Client: The target is a DUF6966 domain-containing protein from Paraburkholderia: MPSEIDALAQMLDQAEALLRSYGQVRCAEWLTKDARLIRSLDGYGLEHLLSAYGGMGSLNDVVLQRSNGGAGVLLDVCDKGLFDKLRSEIYDLARGLRTGKSK

The starting nanobody, numbered sequentially, is: QVQLVESGGGSVQAGGSLRLSCAASGNISSFDFMGWFRQGPGKEREGVASIDPSSGTTYYTDSVKGRFTISQDNAKNTIYLQMNSLKPEDTAMYFCAGVKLLRLTSRSSPYKVYWGRGTQVTVSS

Predicted complex (target, then binder):
């Protein structure tokens, strides 16, 4: 059965794939590292992930644009919404896991 | 397995209106997004509008903003596309779609798309 750790790591994989399809390689690599750390139950993974939400070049600054490397992206009207949803849910779950409020 | 059936297509003069419906055989809130897509003659399929069934948040491609409105009726497991001020450029086969996020096992797409059969919209000048 999926745990909250597994759910978070899965959402990170989904966000990573979406970012890569739009050529957002740096952000995608950030999430790849955090998913790996989180799957290994390394508490640094949560702190590193949450720091991605506040700095220059943060996840909050990412804009998915069709012309930036996402060849033939069919679902661009959905991709902005999916990424916004993933970004928000990742943040909430990571914050809850750090504070223990998600039990 | 959820099936999507579009209706409401047809022929209309430029400046006219049409309302498309997409009835799902199951619960539409099982999708992460639902939306309308279209494919014009000789063109690739493109997104038109989408809605998040849980929040009601909507997204539109630029060419339809202000003219098209996507909406939902959760009790009927149906989404709609109200199309106003139609132009010849809006002529296309219109498809309803449901989108689910997938668990990733490779570098494949992060989601699965469930397509309807499509309904034709033709706008004549």
């Amino acid at each position: 059965m999926p745990s909250e750790i597994d759910a978070l790591a899965q959402m990170l994989d989904q966000a990573e794939a979406l970012l890569r399809s739009y050529g957002q390689v740096r952000c995608a690599e950030w999430l790849t590292k955090d998913a790996r750390l989180i799957r290994s139950l390394d508490g640094y993974g949560l702190e590193h992930l949450l720091s991605a939400y506040g700095g220059m070049g943060s996840l909050n600054d990412v804009v998915l644009q069709r012309s930036n490397g996402g060849a033939g992206v069919l679902l661009d009207v959905c991709d902005k919404g999916l990424f916004d949803k993933l970004r928000s849910e990742i943040y909430d779950l990571a914050r809850g896991l750090r504070t223990g409020k998600s039990k | 397995q959820v099936q999507l059936v579009e209706s409401g297509g047809g022929s209309v003069q430029a400046g006219g209106s049409l309302r498309l419906s997409c009835a799902a055989s199951g619960n539409i809130s099982s999708f992460d997004f639902m939306g309308w897509f279209r494919q014009g003659p000789g063109k690739e399929r493109e997104g038109v509008a989408s809605i998040d069934p849980s929040s009601g948040t909507t997204y539109y491609t630029d060419s339809v903003k202000g003219r098209f409105t996507i909406s939902q009726d959760n009790a009927k497991n149906t989404i709609y596309l109200q199309m106003n001020s139609l132009k010849p450029e809006d002529t296309a086969m219109y498809f309803c779609a449901g989108v689910k996020l997938l668990r990733l096992t490779s570098r494949s797409s992060p989601y699965k798309v469930y397509w309807g059969r499509g309904t034709q919209v033709t706008v004549s000048s």

Consultant: All structures and effects here are computed from predictions of the binding interface, not measured.

Client: What happens with F33W and Y59R?

Consultant: Phe33 in CDR1 rests against the target's Gly81 and Leu82, and Tyr59 in CDR2 also meets Gly81. The pair is predicted to be damaging, leaving no reliable binding arrangement. A larger ring or a new charge may fit poorly against this helix.

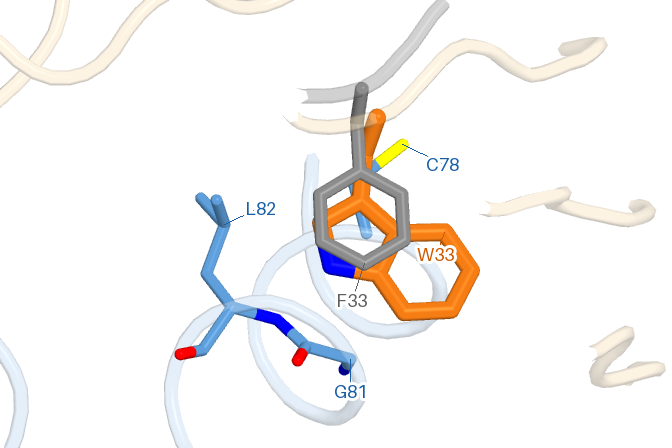
F33W near target Cys78, Gly81 and Leu82, with old side chains gray, new ones orange and target residues blue. In every panel, a dashed line is a polar contact in that particular model; the text counts only contacts that most of the models share.

Client: And S50Y with V99I?

Consultant: Ser50 in CDR2 hydrogen-bonds to the backbone of target Val77 and contacts Val77 and Cys78. Val99 in CDR3 only grazes target Leu75, Cys78 and Leu82. This mutant is predicted to be damaging. Its placement is uncertain, possibly because tyrosine cannot reproduce serine's short-range hydrogen bond.

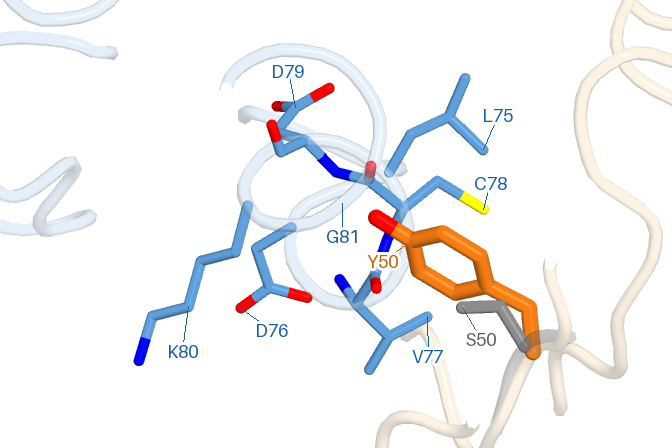
S50Y overlaid on the earlier design's pose, near target Val77 and Cys78.

Client: What about D52L and S108R?

Consultant: Asp52 in CDR2 brushes target Lys85, while Ser108 in CDR3 has no lasting contact. Together the substitutions are predicted to be damaging, and the complex is poorly defined. Removing a negative charge near that lysine could contribute.

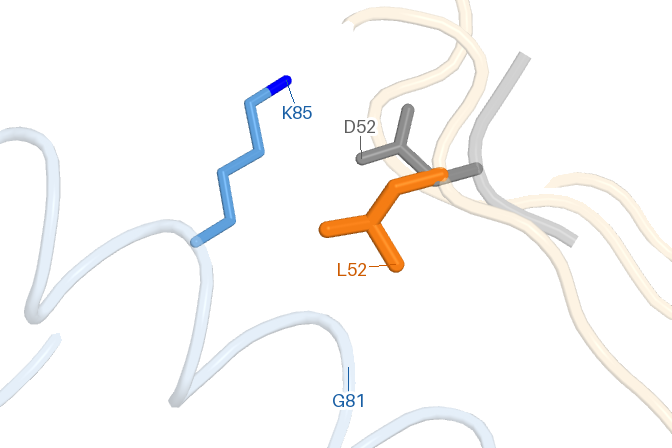
D52L near target Gly81 and Lys85.

Client: How do D32Y and L101Y fare?

Consultant: Asp32 in CDR1 forms a salt bridge with target Lys85, and Leu101 in CDR3 nestles against target Gln14, Leu82 and Leu86. The prediction is damaging, with no dependable docking. Tyrosines would remove the charge pair and might crowd the leucine patch.

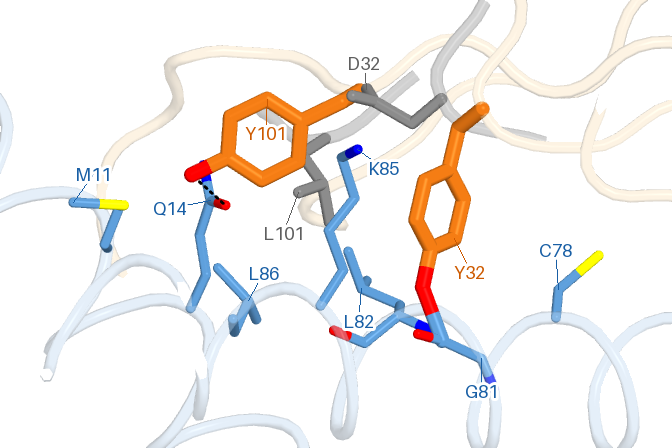
L101Y and D32Y near target Gln14, Leu82, Lys85 and Leu86.

Client: Suppose we combine Y59L and L102F.

Consultant: Tyr59 lies against target Gly81, and Leu102 in CDR3 makes a backbone hydrogen bond to target Gln14. The combination is predicted to be damaging. No clear arrangement emerges, perhaps because leucine covers the exposed helix at glycine less well than a flat ring.

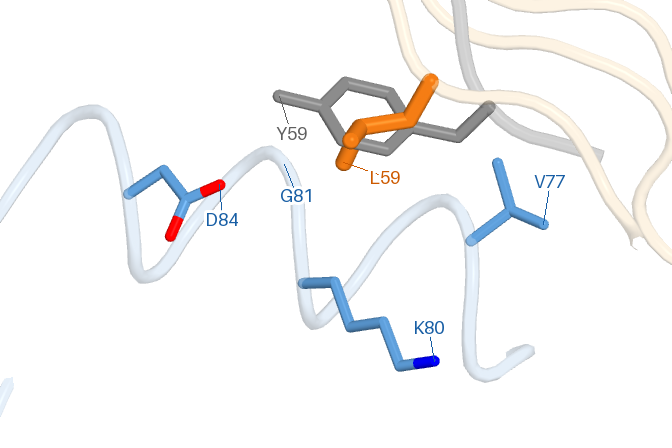
Y59L near target Val77, Lys80, Gly81 and Asp84.

Client: What if S50Y comes with D52Q?

Consultant: Ser50 bonds to target Val77's backbone, and Asp52 sits at the edge of target Lys85. This pairing is predicted to be damaging too, with the nanobody's position unresolved. Losing the serine hydroxyl, the acidic charge or both may be responsible.

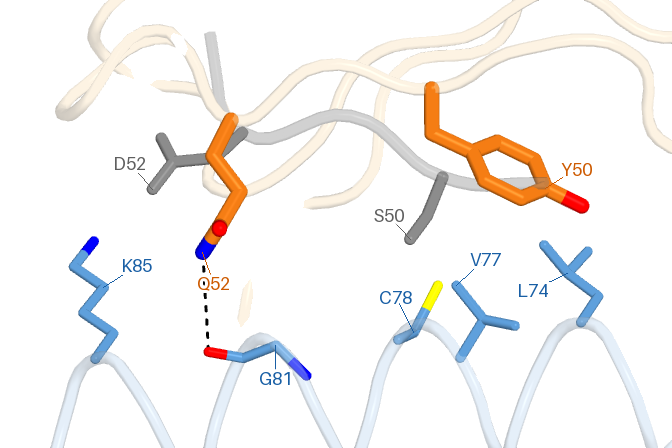
S50Y and D52Q near target Val77, Cys78 and Lys85.

Client: What do D32R and L104T do?

Consultant: Asp32 pairs with target Lys85, while Leu104 in CDR3 leans on target Asp13 and Gln14. They are predicted to be damaging, yielding no trustworthy complex. Arginine would put like charges together, and threonine offers less packing surface.

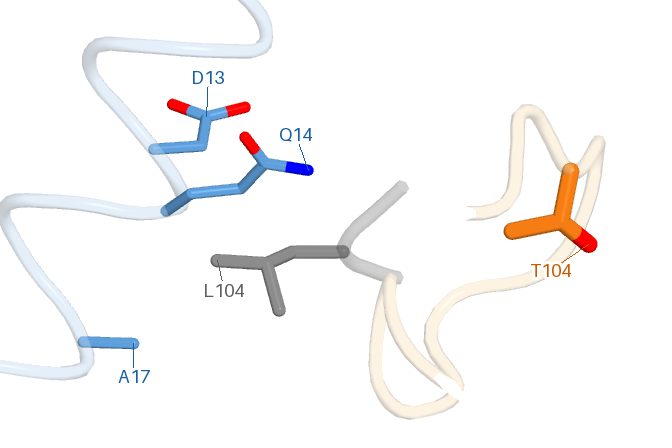
L104T overlaid on the earlier design's pose, near target Asp13, Gln14 and Ala17.

Client: And D32R with L102V?

Consultant: These replace the aspartate facing target Lys85 and the leucine whose backbone bonds to target Gln14. Again the predicted effect is damaging and the docking uncertain. Valine keeps the backbone groups, so charge reversal is the likelier cause, though it is never tested alone.

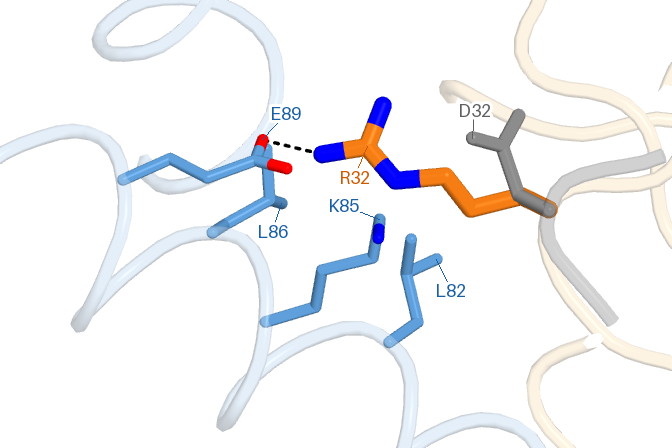
D32R near target Leu82, Lys85, Leu86 and Glu89.

Client: How about Y59L and V99T?

Consultant: Tyr59 covers target Gly81, and Val99 just reaches target Leu75, Cys78 and Leu82. The mutant is predicted to be damaging and has no settled placement. Besides the lost ring, threonine's hydroxyl may be unwelcome among those nonpolar residues.

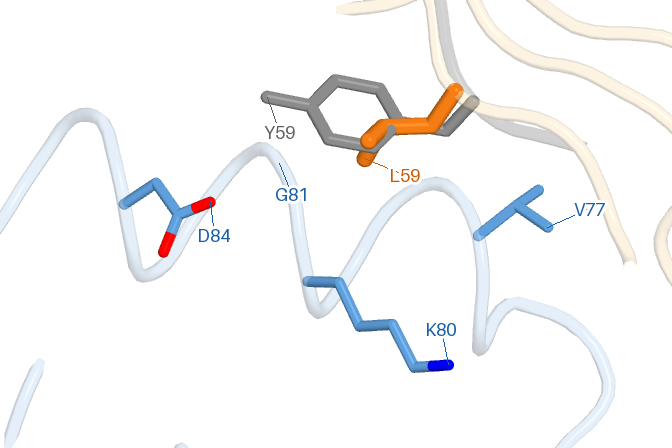
Y59L near target Val77, Lys80, Gly81 and Asp84.

Client: What comes of D52S and Y59F?

Consultant: Asp52 skims target Lys85, and Tyr59 contacts target Gly81. These substitutions are predicted to be damaging, without a reliable complex. Since phenylalanine keeps the ring, the tyrosine hydroxyl or the aspartate's charge may matter.

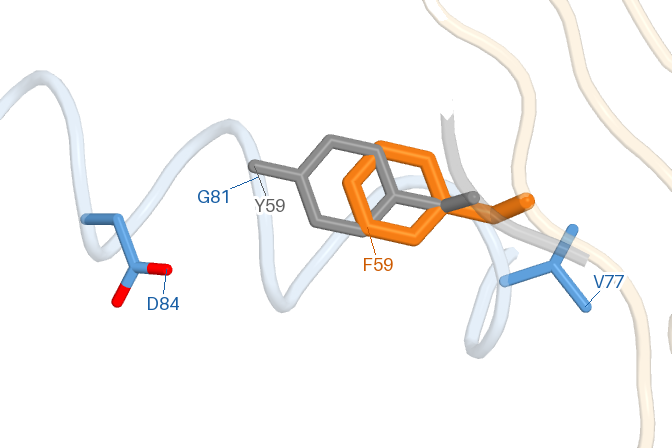
Y59F near target Val77, Gly81 and Asp84.

Client: What about V99L and T105V?

Consultant: Val99 has only glancing contact with target Leu75, Cys78 and Leu82, and Thr105 in CDR3 has no steady partner. The pair is predicted to be advantageous and becomes the best design so far. Leu99 now packs against target Cys78, and Val105 against target Asp13. Longer reach at 99 and more nonpolar surface at 105 plausibly help, though their shares cannot be separated.

Elsewhere, Tyr59 gains contact with target Lys80, Pro110 with Leu82, and Tyr111 bonds to the backbone of Cys78. Asp32 loses its salt bridge, Phe37 its contact with target Val77, and Leu101 its contact with Gln14.

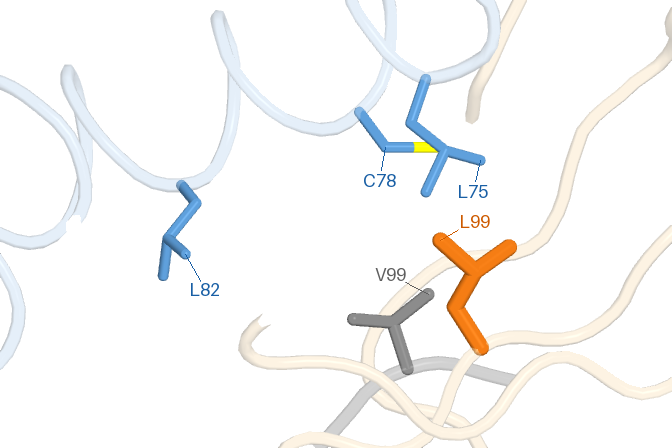
V99L near target Leu75, Cys78 and Leu82.

Client: On that design, what do S50N and Y59Q do?

Consultant: Ser50 still bonds to target Val77's backbone. Tyr59 here lies against target Lys80 and Gly81 and hydrogen-bonds to Asp84. The prediction is strongly damaging, with no well-defined complex. Amides can form hydrogen bonds, but probably match neither serine's geometry nor tyrosine's broad face.

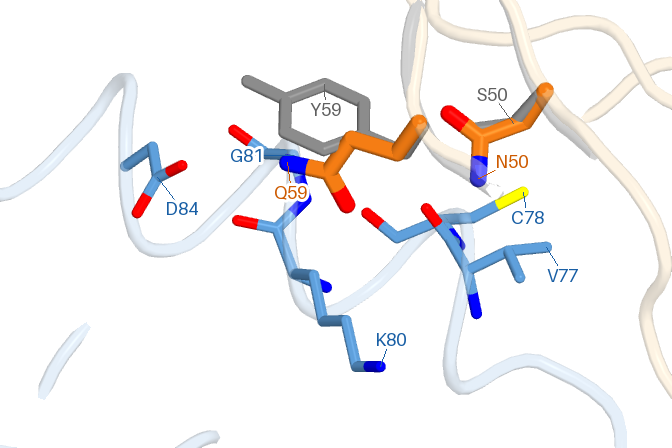
Y59Q and S50N overlaid on the earlier design's pose, near target Val77, Lys80, Gly81 and Asp84.

Client: And F33S with R103P?

Consultant: Phe33 rests on target Gly81 and Leu82. Arg103 in CDR3, which initially bonded to target Gln10, now has no consistent contact. This mutant is predicted to be strongly advantageous and takes over as the best design so far, keeping Leu99 and Val105. Ser33 fits against target Cys78 and Leu82, while Pro103 only grazes target Gln10 and Gln14.

Asp32 regains its bridge to target Lys85, and Phe37 meets target Val77 and Cys78. Pro110 lets go of target Leu82, and Tyr111 of Cys78. A smaller residue at 33 may let the helix sit closer, and proline may stiffen CDR3, but neither can be credited alone.

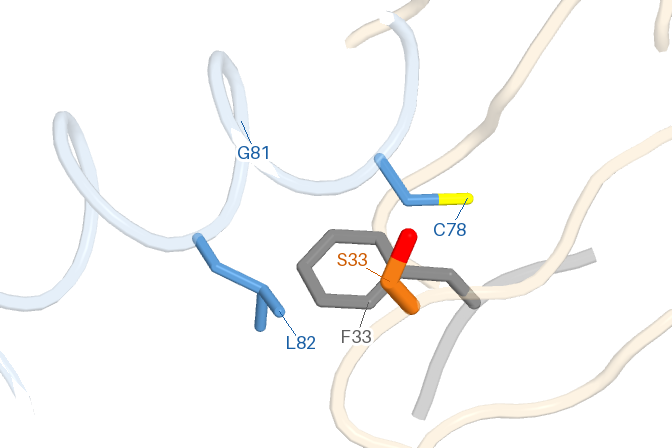
F33S near target Cys78, Gly81 and Leu82.

Client: From there, what about G35I and Y59D?

Consultant: Gly35 in CDR1 lightly touches target Cys78, while Tyr59 engages target Lys80, Gly81 and Asp84. Together they are predicted to be severely damaging, and the docking becomes unreliable. Isoleucine may crowd the cysteine, and aspartate could repel Asp84.

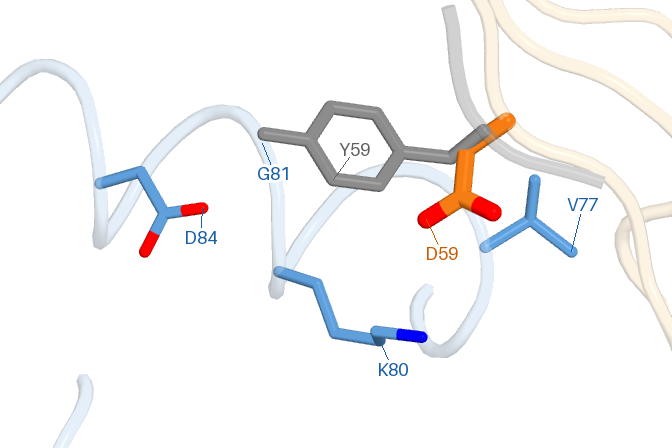
Y59D near target Val77, Lys80, Gly81 and Asp84.

Client: How do S50D and D52N fare?

Consultant: Ser50 contacts target Val77 and Cys78, with its bond to Val77's backbone. Asp52 forms a salt bridge with target Lys85 in this design. The predicted effect is strongly damaging, leaving the placement unclear. Asparagine cannot keep the charge pair, and aspartate at 50 may bury a charge against nonpolar surface.

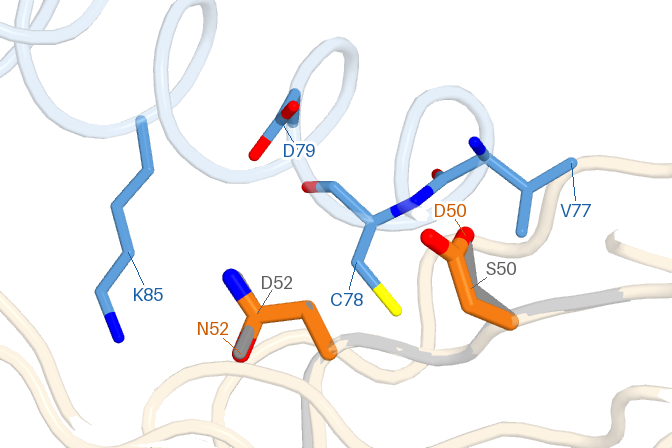
S50D and D52N overlaid on the earlier design's pose, near target Val77, Cys78, Asp79 and Lys85.

Client: What happens with G35Y and L102I?

Consultant: Gly35 is just within reach of target Cys78, and Leu102's backbone bonds to target Gln14. The mutant is predicted to be severely damaging, with no credible arrangement. There may be little room at 35, although isoleucine's branching could also disturb CDR3.

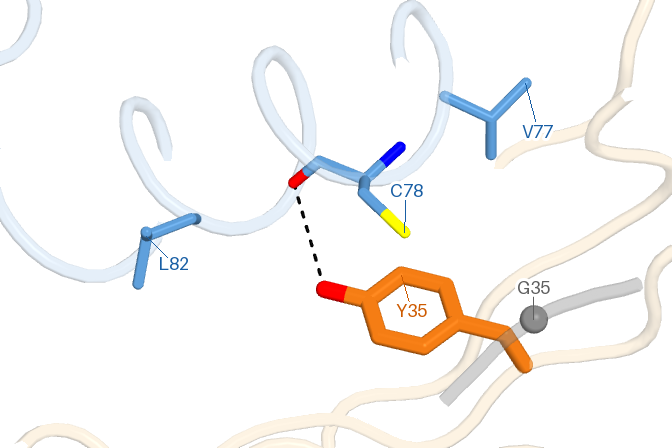
G35Y near target Val77, Cys78 and Leu82.

Client: And S50F with S108R?

Consultant: Ser50 bonds to target Val77's backbone and touches Val77 and Cys78, while Ser108 has no regular partner. The pair is predicted to be damaging. Phe50 still packs against both target residues, so a ring can fit, but the hydrogen bond disappears. Arg108 finds no steady contact.

Asp32's salt bridge to target Lys85 becomes simple packing, Ser33 loses target Cys78, and Phe37 loses Leu74. New contacts from Ser54 to target Lys85 and Tyr59 to target Asp84 apparently do not compensate.

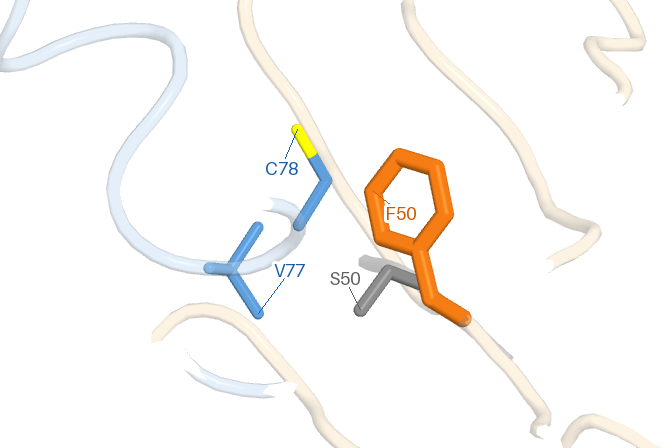
S50F near target Val77 and Cys78.

Client: Which design is best overall?

Consultant: The one carrying F33S, V99L, R103P and T105V. It is predicted to be strongly advantageous over the start, with moderate confidence in its interface.

Its sequence is: QVQLVESGGGSVQAGGSLRLSCAASGNISSFDSMGWFRQGPGKEREGVASIDPSSGTTYYTDSVKGRFTISQDNAKNTIYLQMNSLKPEDTAMYFCAGLKLLPLVSRSSPYKVYWGRGTQVTVSS

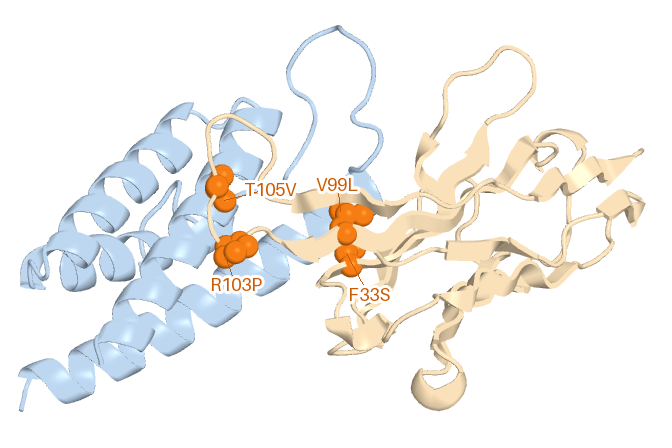
The whole final complex, target pale blue and binder pale orange, with side chains that differ from the start as orange spheres.

Client: What does this target want from a binder?

Consultant: The predictions favor nonpolar cover for the target's stretch from Leu74 to Leu86. Framework Phe37, Arg45 and Trp115 gather around target Leu74, with Phe37 extending to Val77 and Cys78. Leu99 meets target Cys78, Leu101 meets Leu82 and Leu86, and Tyr111 covers Leu75 and Leu82 while bonding to Asp79. On the target's other helix, Val105 and Pro110 supply compact packing around Gln14, which also bonds to Leu102's backbone.

They also favor specific polar partners: acidic residues at binder positions 32 and 52 for target Lys85, serine at 50 for Val77's backbone, and tyrosine at 59 for Gly81 and Asp84. Small residues at 33 and 35 appear to suit the surface around target Cys78, with proline at 103 accompanying them.

The predictions argue against removing or reversing those acidic charges, replacing Ser50 or Tyr59, and adding bulk at 33, 35 or 101. Because every substitution comes paired with another, each preference remains an inference.